# Shaping an antibody against a DUF7832 protein

The starting design is an antibody Fv that sits against helices and neighboring loops of a DUF7832 domain-containing protein from Gammaproteobacteria.

Target sequence: MNSYASIILGGSDRNVEFLGAYIAWLINARMFVEAIERISGEAITRVRMQSATGADFLATELHGELEASHLTENGRDFTEHYFLSGFYKQDFLKVEFTGENEWLRYAELAPLISAAYRDYQASKKPSLGKKLAKVLKFPGKR

Starting Fv: VH: QVQLQQWGAGLLKPSETLSLTCGVYGELTNGSSVSWVRQPPGKRLEWIGEIYYIGIIFYHPSLKSRVTISLDMSKNQFSLNLTSVTAADTAVYFCARGNIKSPIALDPWGQGTLVTVSS VL: DIQMTQSPSFVSASVGDRVTITCRASQGIPNSLAWYQQKPGKAPKLVIYAATTLQSGVPSRFSGSGSGTEFTLTISSLQPEDFATYYCQHNLLHTSFGQGTKLEIK

Backbone model:
């Protein structure tokens, strides 16, 4: 797979916001490789300061393509587990905020992504047994 | 209760554009979606794509270049367009509602529309 | 994409029998699986969602189980109205259906 963006984009303008919010989280979690961090450092800072969106970063710095080679090994592994699987879609659509300010939506969304990341990290540790498989162990989920 | 009704032309010639509409009647939530699913005669169900009420759209990769799904929010009408049809596009086409607030399942379904593409 | 493989493709059974249909996903799909019943000429009808939850109005002889990559639909005592084709379906990023299991009267 050459680009994660091509799976998501091409639906509507709202799909760009969907991908952009995830890219903003990747930036804040330092999931881009050091080369990107160095070359695009000013753009990364603007996203962290919320003066530019993840969609802006995609357009200007990544030229419309989010590729596995852009991400650290950890970033790729999580993206394949969480983003490509559809778990990110489920979390994005749980967010209640419906206004125009993407950063207000991000404030509600980012904790969900970070929790998924922590659960993902726990599931990879061999010494914890077969996991937890947190999906198998969540009683009362509605 | 939510009800779905479908309409559109059922007989096409090769290279024409398939156009179907699904009207959704009843209460919808922000997590609501409409999926389009087709079933060629005697074959499995095949997902075409889905649109969420908030405007996000996903398409099956094999159809993405030919398919457009849209929503008219003022009428709660969902449309499916599939360009450049061939005999392989002959199928019963269904719309179905999804609800994202629980693991997604499709309920209810529209009545289905048989679309035949002449050979 | 996640591939769904059902087994068996065909079941011949008698009223009163216990029938089990299996759906296997090519990778993990926790509880994001549904089961549908489809009779000839009709739209599919939701039977089970979230892998194990019975849809309202579906008889209690239907049950779903499984997680991860292997899921099962069971009909504990087959009735005449249960003869149909059954499909599993996942919906995460994209939706995929199994190829179906046709259940016929022996």
């Amino acid at each position: 797979m050459n680009s994660y963006a091509s799976i998501i984009l091409g639906g509507s303008d709202r799909n760009v916001e969907f991908l952009g919010a995830y890219i903003a989280w990747l930036i804040n979690a330092r999931m881009f490789v050091e080369a990107i961090e160095r070359i695009s450092g000013e753009a990364i800072t603007r996203v962290r300061m919320q003066s530019a969106t993840g969609a802006d970063f995609l357009a200007t710095e990544l030229h419309g393509e989010l590729e596995a080679s852009h991400l650290t090994e950890n970033g790729r592994d999580f993206t394949e587990h969480y983003f490509l699987s559809g778990f990110y879609k489920q979390d994005f659509l749980k967010v209640e905020f419906t206004g125009e300010n993407e950063w207000l939506r991000y404030a509600e969304l980012a904790p969900l992504i970070s929790a998924a990341y922590r659960d993902y990290q726990a599931s990879k540790k061999p010494s914890l047994g077969k996991k937890l498989a947190k999906v198998l162990k969540f009683p009362g989920k509605r | 209760q939510v009800q779905l009704q479908q309409w559109g032309a059922g007989l096409l010639k090769p290279s024409e554009t398939l156009s179907l509409t699904c009207g959704v009647y009843g209460e919808l939530t922000n997590g609501s979606s409409v999926s389009w699913v087709r079933q060629p005669p005697g074959k499995r169900l095949e997902w075409i794509g889905e649109i969420y009420y908030i405007g996000i759209i996903f398409y099956h990769p094999s159809l993405k270049s030919r398919v457009t799904i849209s929503l008219d929010m003022s009428k709660n009408q969902f449309s499916l367009n599939l360009t450049s049809v061939t005999a392989a596009d002959t199928a019963v086409y269904f719309c179905a509602r999804g609800n994202i607030k629980s693991p997604i399942a499709l309920d209810p379904w529209g009545q289905g529309t048989l679309v035949t593409v002449s050979s | 994409d996640i591939q769904m493989t059902q087994s068996p493709s065909f079941v011949s059974a008698s009223v009163g029998d216990r029938v089990t249909i299996t759906c296997r996903a090519s990778q993990g799909i926790p509880n994001s699986l549904a089961w549908y019943q489809q009779k000839p000429g009709k739209a599919p009808k939701l039977v089970i969602y979230a892998a194990t939850t019975l849809q309202s109005g579906v008889p209690s002889r239907f049950s779903g189980s499984g997680s991860g990559t292997e899921f099962t639909l069971t009909i504990s005592s087959l009735q005449p109205e249960d003869f149909a084709t059954y499909y599993c379906q996942h919906n995460l990023l994209h939706t995929s259906f199994g190829q179906g299991t046709k259940l016929e009267i022996k």

Binder residues carry HC for heavy chain or LC for light chain, and unmarked residues are the target's. Numbering runs sequentially along each chain, with no antibody scheme. All structures and binding effects here are model predictions, so experiments might tell a different story.

CDR-H2 makes much of the contact. HC Glu50 forms a salt bridge with Lys89, HC Tyr52 hydrogen-bonds to the same lysine, and HC Ile56 and HC Phe58 rest against Phe18. LC Pro30 and LC Leu92 lie against Phe87, with LC Leu93 on Ile7 and Leu84.

Each round tests swaps on the best design so far, called the template.

## Round 1: HC 56 and LC 30

HC isoleucine 56 to leucine comes with LC proline 30 to glutamine, and the predicted effect is positive. In CDR-H2, HC Leu56 keeps the contacts with Arg14, Phe18 and Phe92 and adds Asn15, perhaps because leucine branches farther from the backbone. In CDR-L1, LC Gln30 still touches Phe87, while nearby LC Ser32 gains a hydrogen bond to Gln90. Either swap could be responsible, and both enter the template.

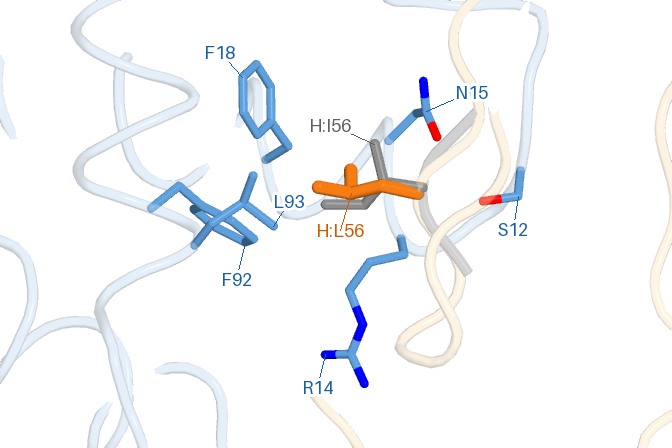
HC isoleucine 56 to leucine near Arg14, Asn15, Phe18 and Phe92, with the old side chain gray, the new one orange and target residues blue. Throughout, dashed lines are the polar contacts of just the one model drawn; the text follows the consensus of the predictions, so the two can differ.

## Round 2: HC 50 and HC 57

HC glutamate 50 to glutamine plus HC isoleucine 57 to serine gives a much poorer predicted binder. The neutral amide of HC Gln50 hydrogen-bonds to Lys89 but cannot form the salt bridge. HC Ser57 adds a hydrogen bond to Asn15 while giving up the packing on Gly11 and Ser12. The new polar contacts apparently fail to repay the lost charge pairing and packing, and the template stays.

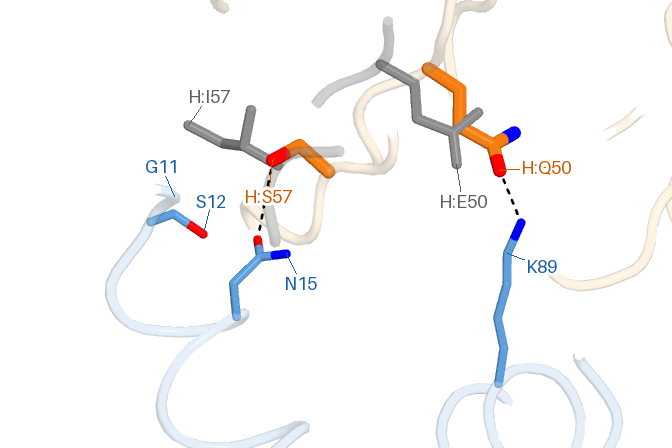
HC isoleucine 57 to serine and HC glutamate 50 to glutamine, with Gly11, Ser12, Asn15 and Lys89.

## Round 3: HC 50 and LC 30

Combining HC glutamate 50 to tyrosine with LC glutamine 30 to tyrosine is computed to be very unfavorable. No reliable binding arrangement emerges, so the new contacts are unknown. Tyrosine cannot supply a negative charge for Lys89, a plausible cause, though extra bulk beside Phe87 may also matter. Neither swap is kept.

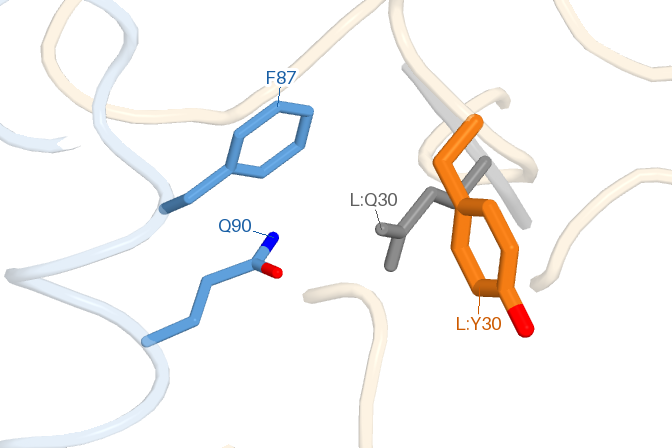
LC glutamine 30 to tyrosine, with Phe87 and Gln90.

## Round 4: HC 52 and LC 92

With HC tyrosine 52 to glutamate and LC leucine 92 to threonine, the predicted effect is strongly negative. HC Glu52 still touches target Leu93, but a carboxylate is a poor match for that greasy side chain. In CDR-L3, LC Thr92 trades packing on Gly86, Phe87 and Gln90 for packing and a hydrogen bond at Ser85. HC Ile54 and HC Ile57 also lose contacts, suggesting that CDR-H2 sits less snugly. The template is unchanged.

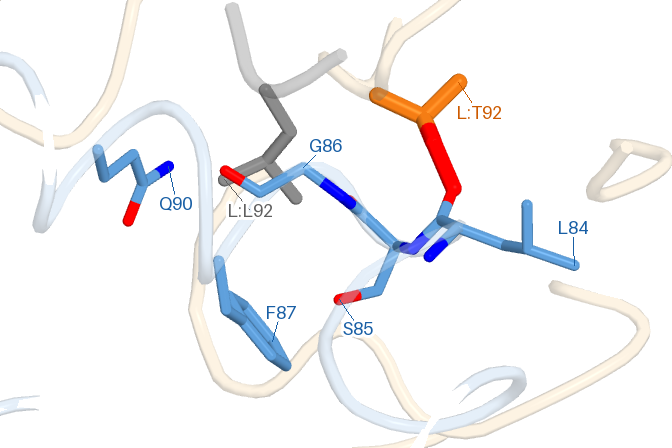
LC leucine 92 to threonine beside Ser85, Gly86, Phe87 and Gln90.

## Round 5: HC 33 and LC 30

HC serine 33 to alanine, alongside LC glutamine 30 to arginine, is predicted to be harmless, though no improvement. HC 33, in CDR-H1, has no lasting target contact in either form. LC Arg30 lies against Phe87 as glutamine did, so this spot seems to accept a long, charged side chain. Framework residue HC Lys64 loses its hydrogen bonds to Ser6 and Leu9 with little apparent cost. The template stands.

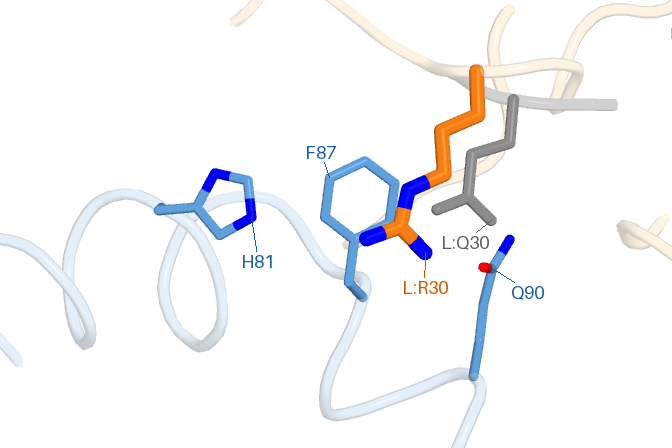
LC glutamine 30 to arginine near His81, Phe87 and Gln90.

## Round 6: HC 52 and HC 59

A far poorer predicted binder results from HC tyrosine 52 to glutamine and HC tyrosine 59 to asparagine. HC Gln52 remains against target Leu93. HC Tyr59 only grazed Gly10, and asparagine makes no steady contact, while HC Ile57 slips off Ser12. Together with round 4, this suggests that HC 52 benefits from a broad aromatic ring, although neither round isolates it. Both tyrosines stay.

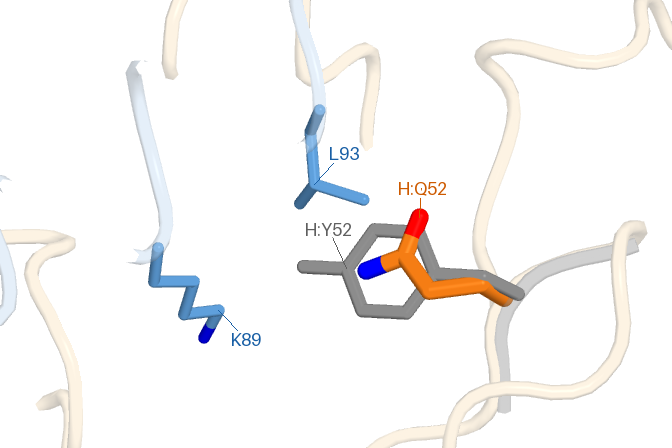
HC tyrosine 52 to glutamine, with target Lys89 and Leu93.

## Round 7: LC 30 and LC 92

LC glutamine 30 to lysine together with LC leucine 92 to glycine is computed to be favorable. LC Lys30 maintains the contact with Phe87. LC Gly92 gives up leucine's packing but keeps the backbone hydrogen bond to Lys89. LC Leu93 loses its own bond to that lysine, while LC Asn91 gains one and LC His90 bonds to the Ser85 backbone. Glycine's flexibility may let CDR-L3 settle differently, though the lysine could share the credit. Both swaps join the template.

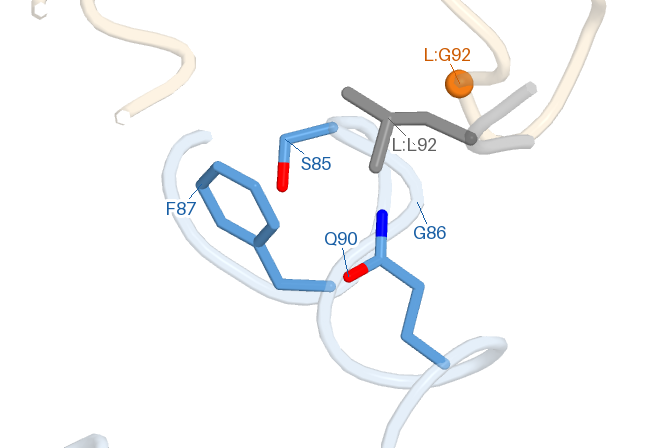
LC leucine 92 to glycine beside Ser85, Gly86, Phe87 and Gln90.

## Round 8: HC 56 and LC 92

Next come HC leucine 56 to isoleucine and LC glycine 92 to leucine, which are predicted to be harmful. HC Ile56 loses touch with Asn15. LC Leu92 recovers its packing on Gly86, Phe87 and Gln90, but the hydrogen bonds from LC His90 and LC Asn91 disappear, as does the backbone pairing of LC Leu93 with Leu84. Those bonds may be worth more than the packing. The template keeps HC Leu56 and LC Gly92.

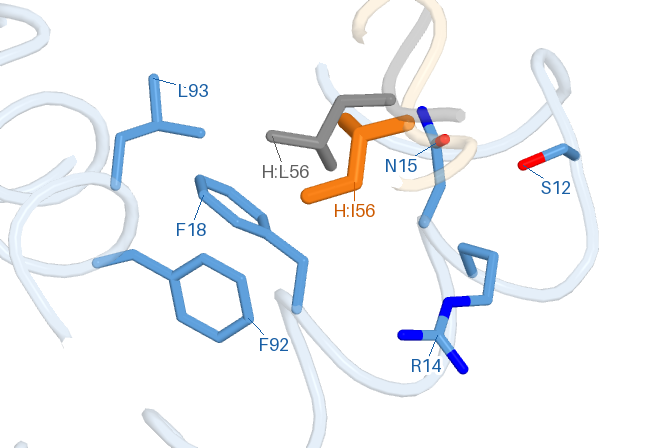
HC leucine 56 to isoleucine among Arg14, Asn15, Phe18 and Phe92.

## Round 9: HC 50 and LC 92

For HC glutamate 50 to arginine with LC glycine 92 to aspartate, the predicted effect is severely negative. The complex has no dependable modelled arrangement. Arginine puts a positive charge where Lys89 had a negative partner, so repulsion is a likely contributor, and aspartate may also disturb CDR-L3. Both are dropped.

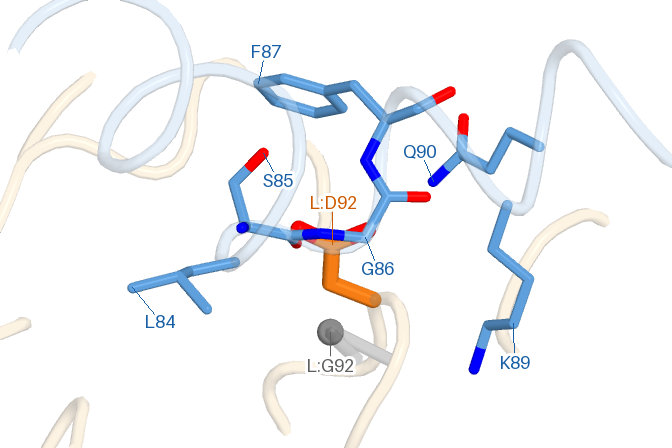
LC glycine 92 to aspartate, laid onto the earlier design's pose, near Ser85, Gly86, Phe87 and Lys89.

## Round 10: HC 54 and LC 91

HC isoleucine 54 to arginine and LC asparagine 91 to leucine make a poorer predicted binder. In CDR-H2, HC Arg54 bonds to the backbone of target Leu93 and Val95, abandoning isoleucine's packing on Arg14 and Phe92 and its backbone bond to Arg14. LC Leu91 has no polar group to offer Lys89 and merely brushes Ser85, Gly86 and Gln90. HC Tyr52 also loses its hydrogen bond to Lys89, so the lysine is probably less well satisfied. The template holds.

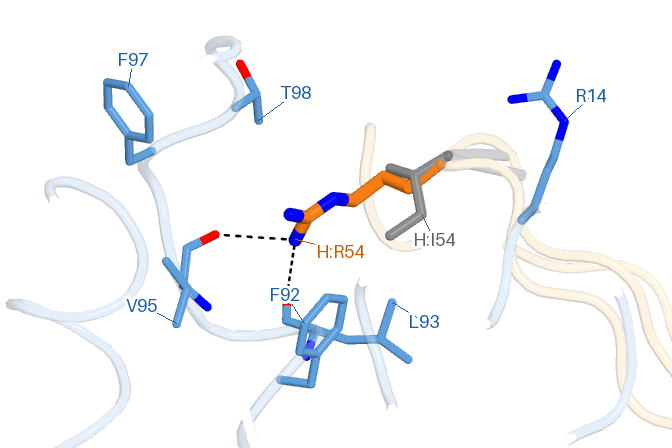
HC isoleucine 54 to arginine, with target Arg14, Phe92, Leu93 and Val95.

## Round 11: HC 50 and LC 92

The pairing of HC glutamate 50 to glutamine and LC glycine 92 to phenylalanine is computed to be highly unfavorable. The Lys89 salt bridge again becomes a plain hydrogen bond. LC Phe92 spreads over Ser85, Gly86, Phe87 and Gln90, but LC His90 and LC Leu93 lose their bonds to the target backbone. As in round 8, bulk here seems to displace neighboring hydrogen bonds. Neither swap carries forward.

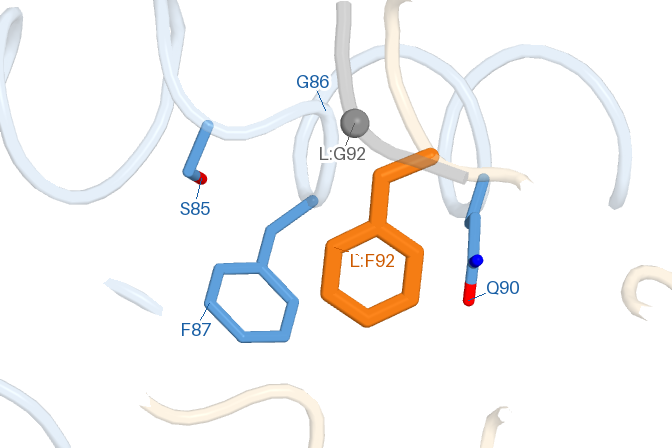
LC glycine 92 to phenylalanine beside Ser85, Gly86, Phe87 and Gln90.

## Round 12: HC 56 and HC 58

HC leucine 56 to serine with HC phenylalanine 58 to serine is predicted to be very harmful. The antibody adopts a different pose: HC Ser56 now meets Ser85, Gly86, Phe87 and Gln90, and HC Ser58 hydrogen-bonds to Gln90. Both original side chains covered Phe18, so replacing them with small polar ones likely removes a hydrophobic anchor. The template retains them.

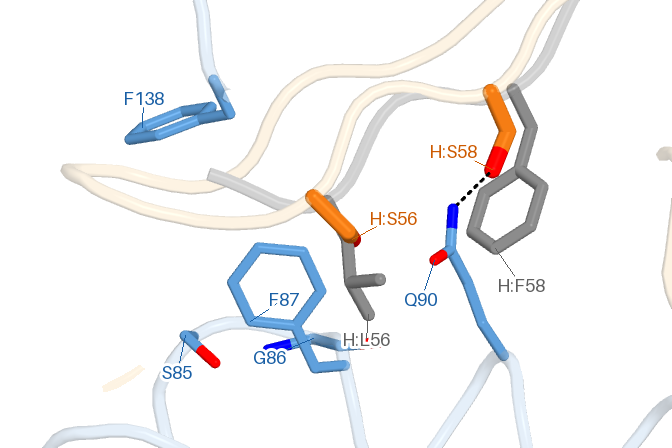
HC leucine 56 to serine and HC phenylalanine 58 to serine, with the old binder laid onto the new pose near Ser85, Gly86, Phe87 and Gln90.

## Round 13: LC 92 and LC 93

The predicted effect of LC glycine 92 to proline plus LC leucine 93 to isoleucine is negative. LC Pro92 preserves the backbone bond to Lys89. LC Ile93 still reaches Phe18, but loses the packing on Phe83 and Leu84 and the backbone pairing with Leu84. A rigid proline beside a beta-branched residue may keep CDR-L3 from fitting this hydrophobic patch. The pair is set aside.

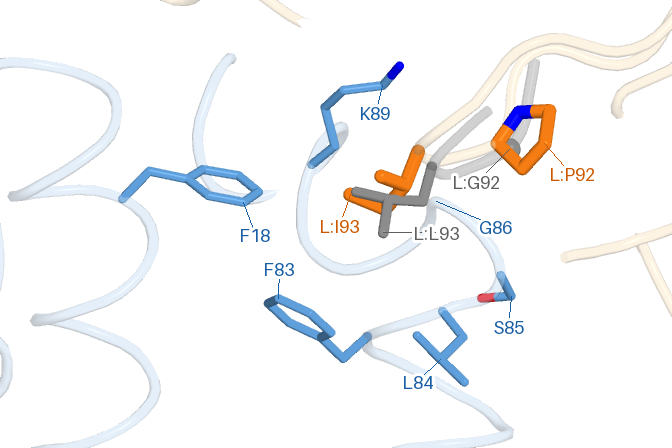
LC leucine 93 to isoleucine and LC glycine 92 to proline, near Phe18, Phe83, Leu84 and Lys89.

## Round 14: HC 55 and LC 28

HC glycine 55 to arginine and LC glycine 28 to aspartate are computed to be neutral together. HC Arg55 keeps the CDR-H2 hydrogen bond to Ser12, which uses its backbone. LC Asp28, in CDR-L1, skims Phe87 just as glycine did. HC Ile54 picks up Phe97, but neither new charge finds a partner, which may explain the flat result. The template remains.

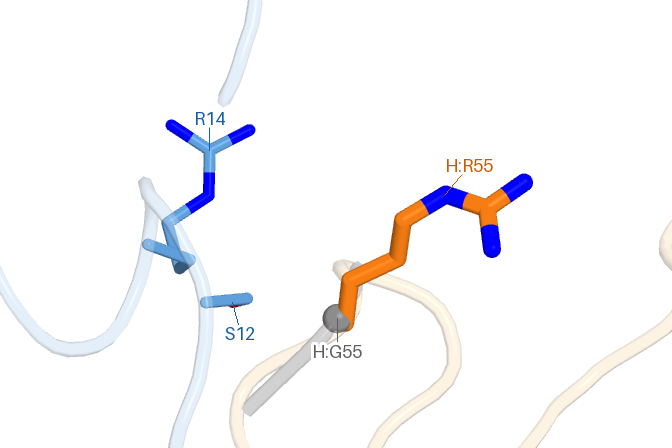
HC glycine 55 to arginine near Ser12 and Arg14.

## Round 15: HC 58 and LC 28

HC phenylalanine 58 to arginine, joined by LC glycine 28 to tyrosine, yields a much poorer predicted binder. HC Arg58 leaves Phe18 and Lys89 and only brushes Asn15, while HC Leu56 shifts from Phe92 to Lys89. LC Tyr28 gains packing on His81 and Phe87. That gain seems too small to offset replacing a hydrophobic ring with a positive charge near Lys89. Both swaps are discarded.

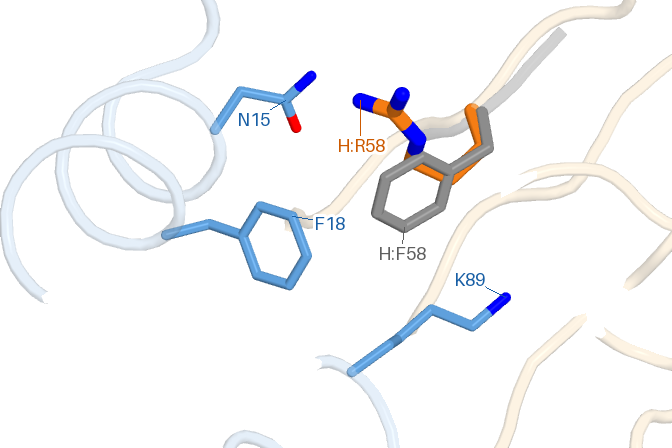
HC phenylalanine 58 to arginine, with Asn15, Phe18 and Lys89.

## Round 16: HC 58 and LC 93

HC phenylalanine 58 to isoleucine with LC leucine 93 to phenylalanine leaves predicted binding about unchanged. HC Ile58 stays against Lys89 but no longer reaches Phe18. LC Phe93 covers Phe18, trades packing on Phe83 and Leu84 for Ile7 and Ile8, keeps the Leu84 backbone pairing and adds a backbone bond to Lys89. The larger residue may compensate for the smaller one. The template is kept.

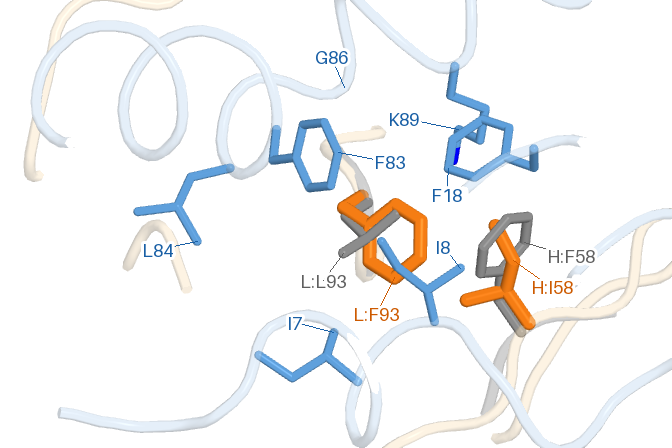
LC leucine 93 to phenylalanine and HC phenylalanine 58 to isoleucine, near Ile7, Ile8, Phe18, Leu84 and Lys89.

## What the target wants

The best design is the template from round 7, carrying HC Leu56, LC Lys30 and LC Gly92. It is a far better predicted binder than the start, with a confidently modelled interface.

Final Fv: VH: QVQLQQWGAGLLKPSETLSLTCGVYGELTNGSSVSWVRQPPGKRLEWIGEIYYIGLIFYHPSLKSRVTISLDMSKNQFSLNLTSVTAADTAVYFCARGNIKSPIALDPWGQGTLVTVSS VL: DIQMTQSPSFVSASVGDRVTITCRASQGIKNSLAWYQQKPGKAPKLVIYAATTLQSGVPSRFSGSGSGTEFTLTISSLQPEDFATYYCQHNGLHTSFGQGTKLEIK

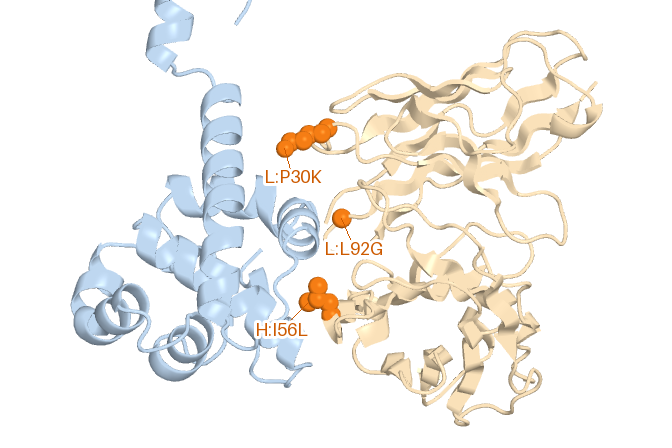
The whole final complex, with the target pale blue, the binder pale orange and side chains that differ from the start as orange spheres.

Because swaps came in pairs, single-position preferences are inferences. Above all, the predictions favor surrounding Lys89 with partners: a negative charge at HC 50, tyrosine at HC 52, asparagine at LC 91 and the backbone of LC 92. Every variant lacking HC Glu50 fared far worse.

They also favor hydrophobic cover for the helical surface around Phe18, Phe83, Leu84 and Phe92, supplied by HC Ile54, HC Leu56, HC Phe58 and LC Leu93. Glycine at LC 92 appears to let CDR-L3 hydrogen-bond to the backbone of Leu84 and Ser85. LC 30 accepts glutamine, arginine or lysine against Phe87, and HC 33, HC 55 and LC 28 tolerate some change.

The predictions argue against neutralizing or reversing the charge at HC 50, removing the ring at HC 52, placing polar or charged residues at HC 56 and HC 58, and adding bulk or rigidity at LC 92.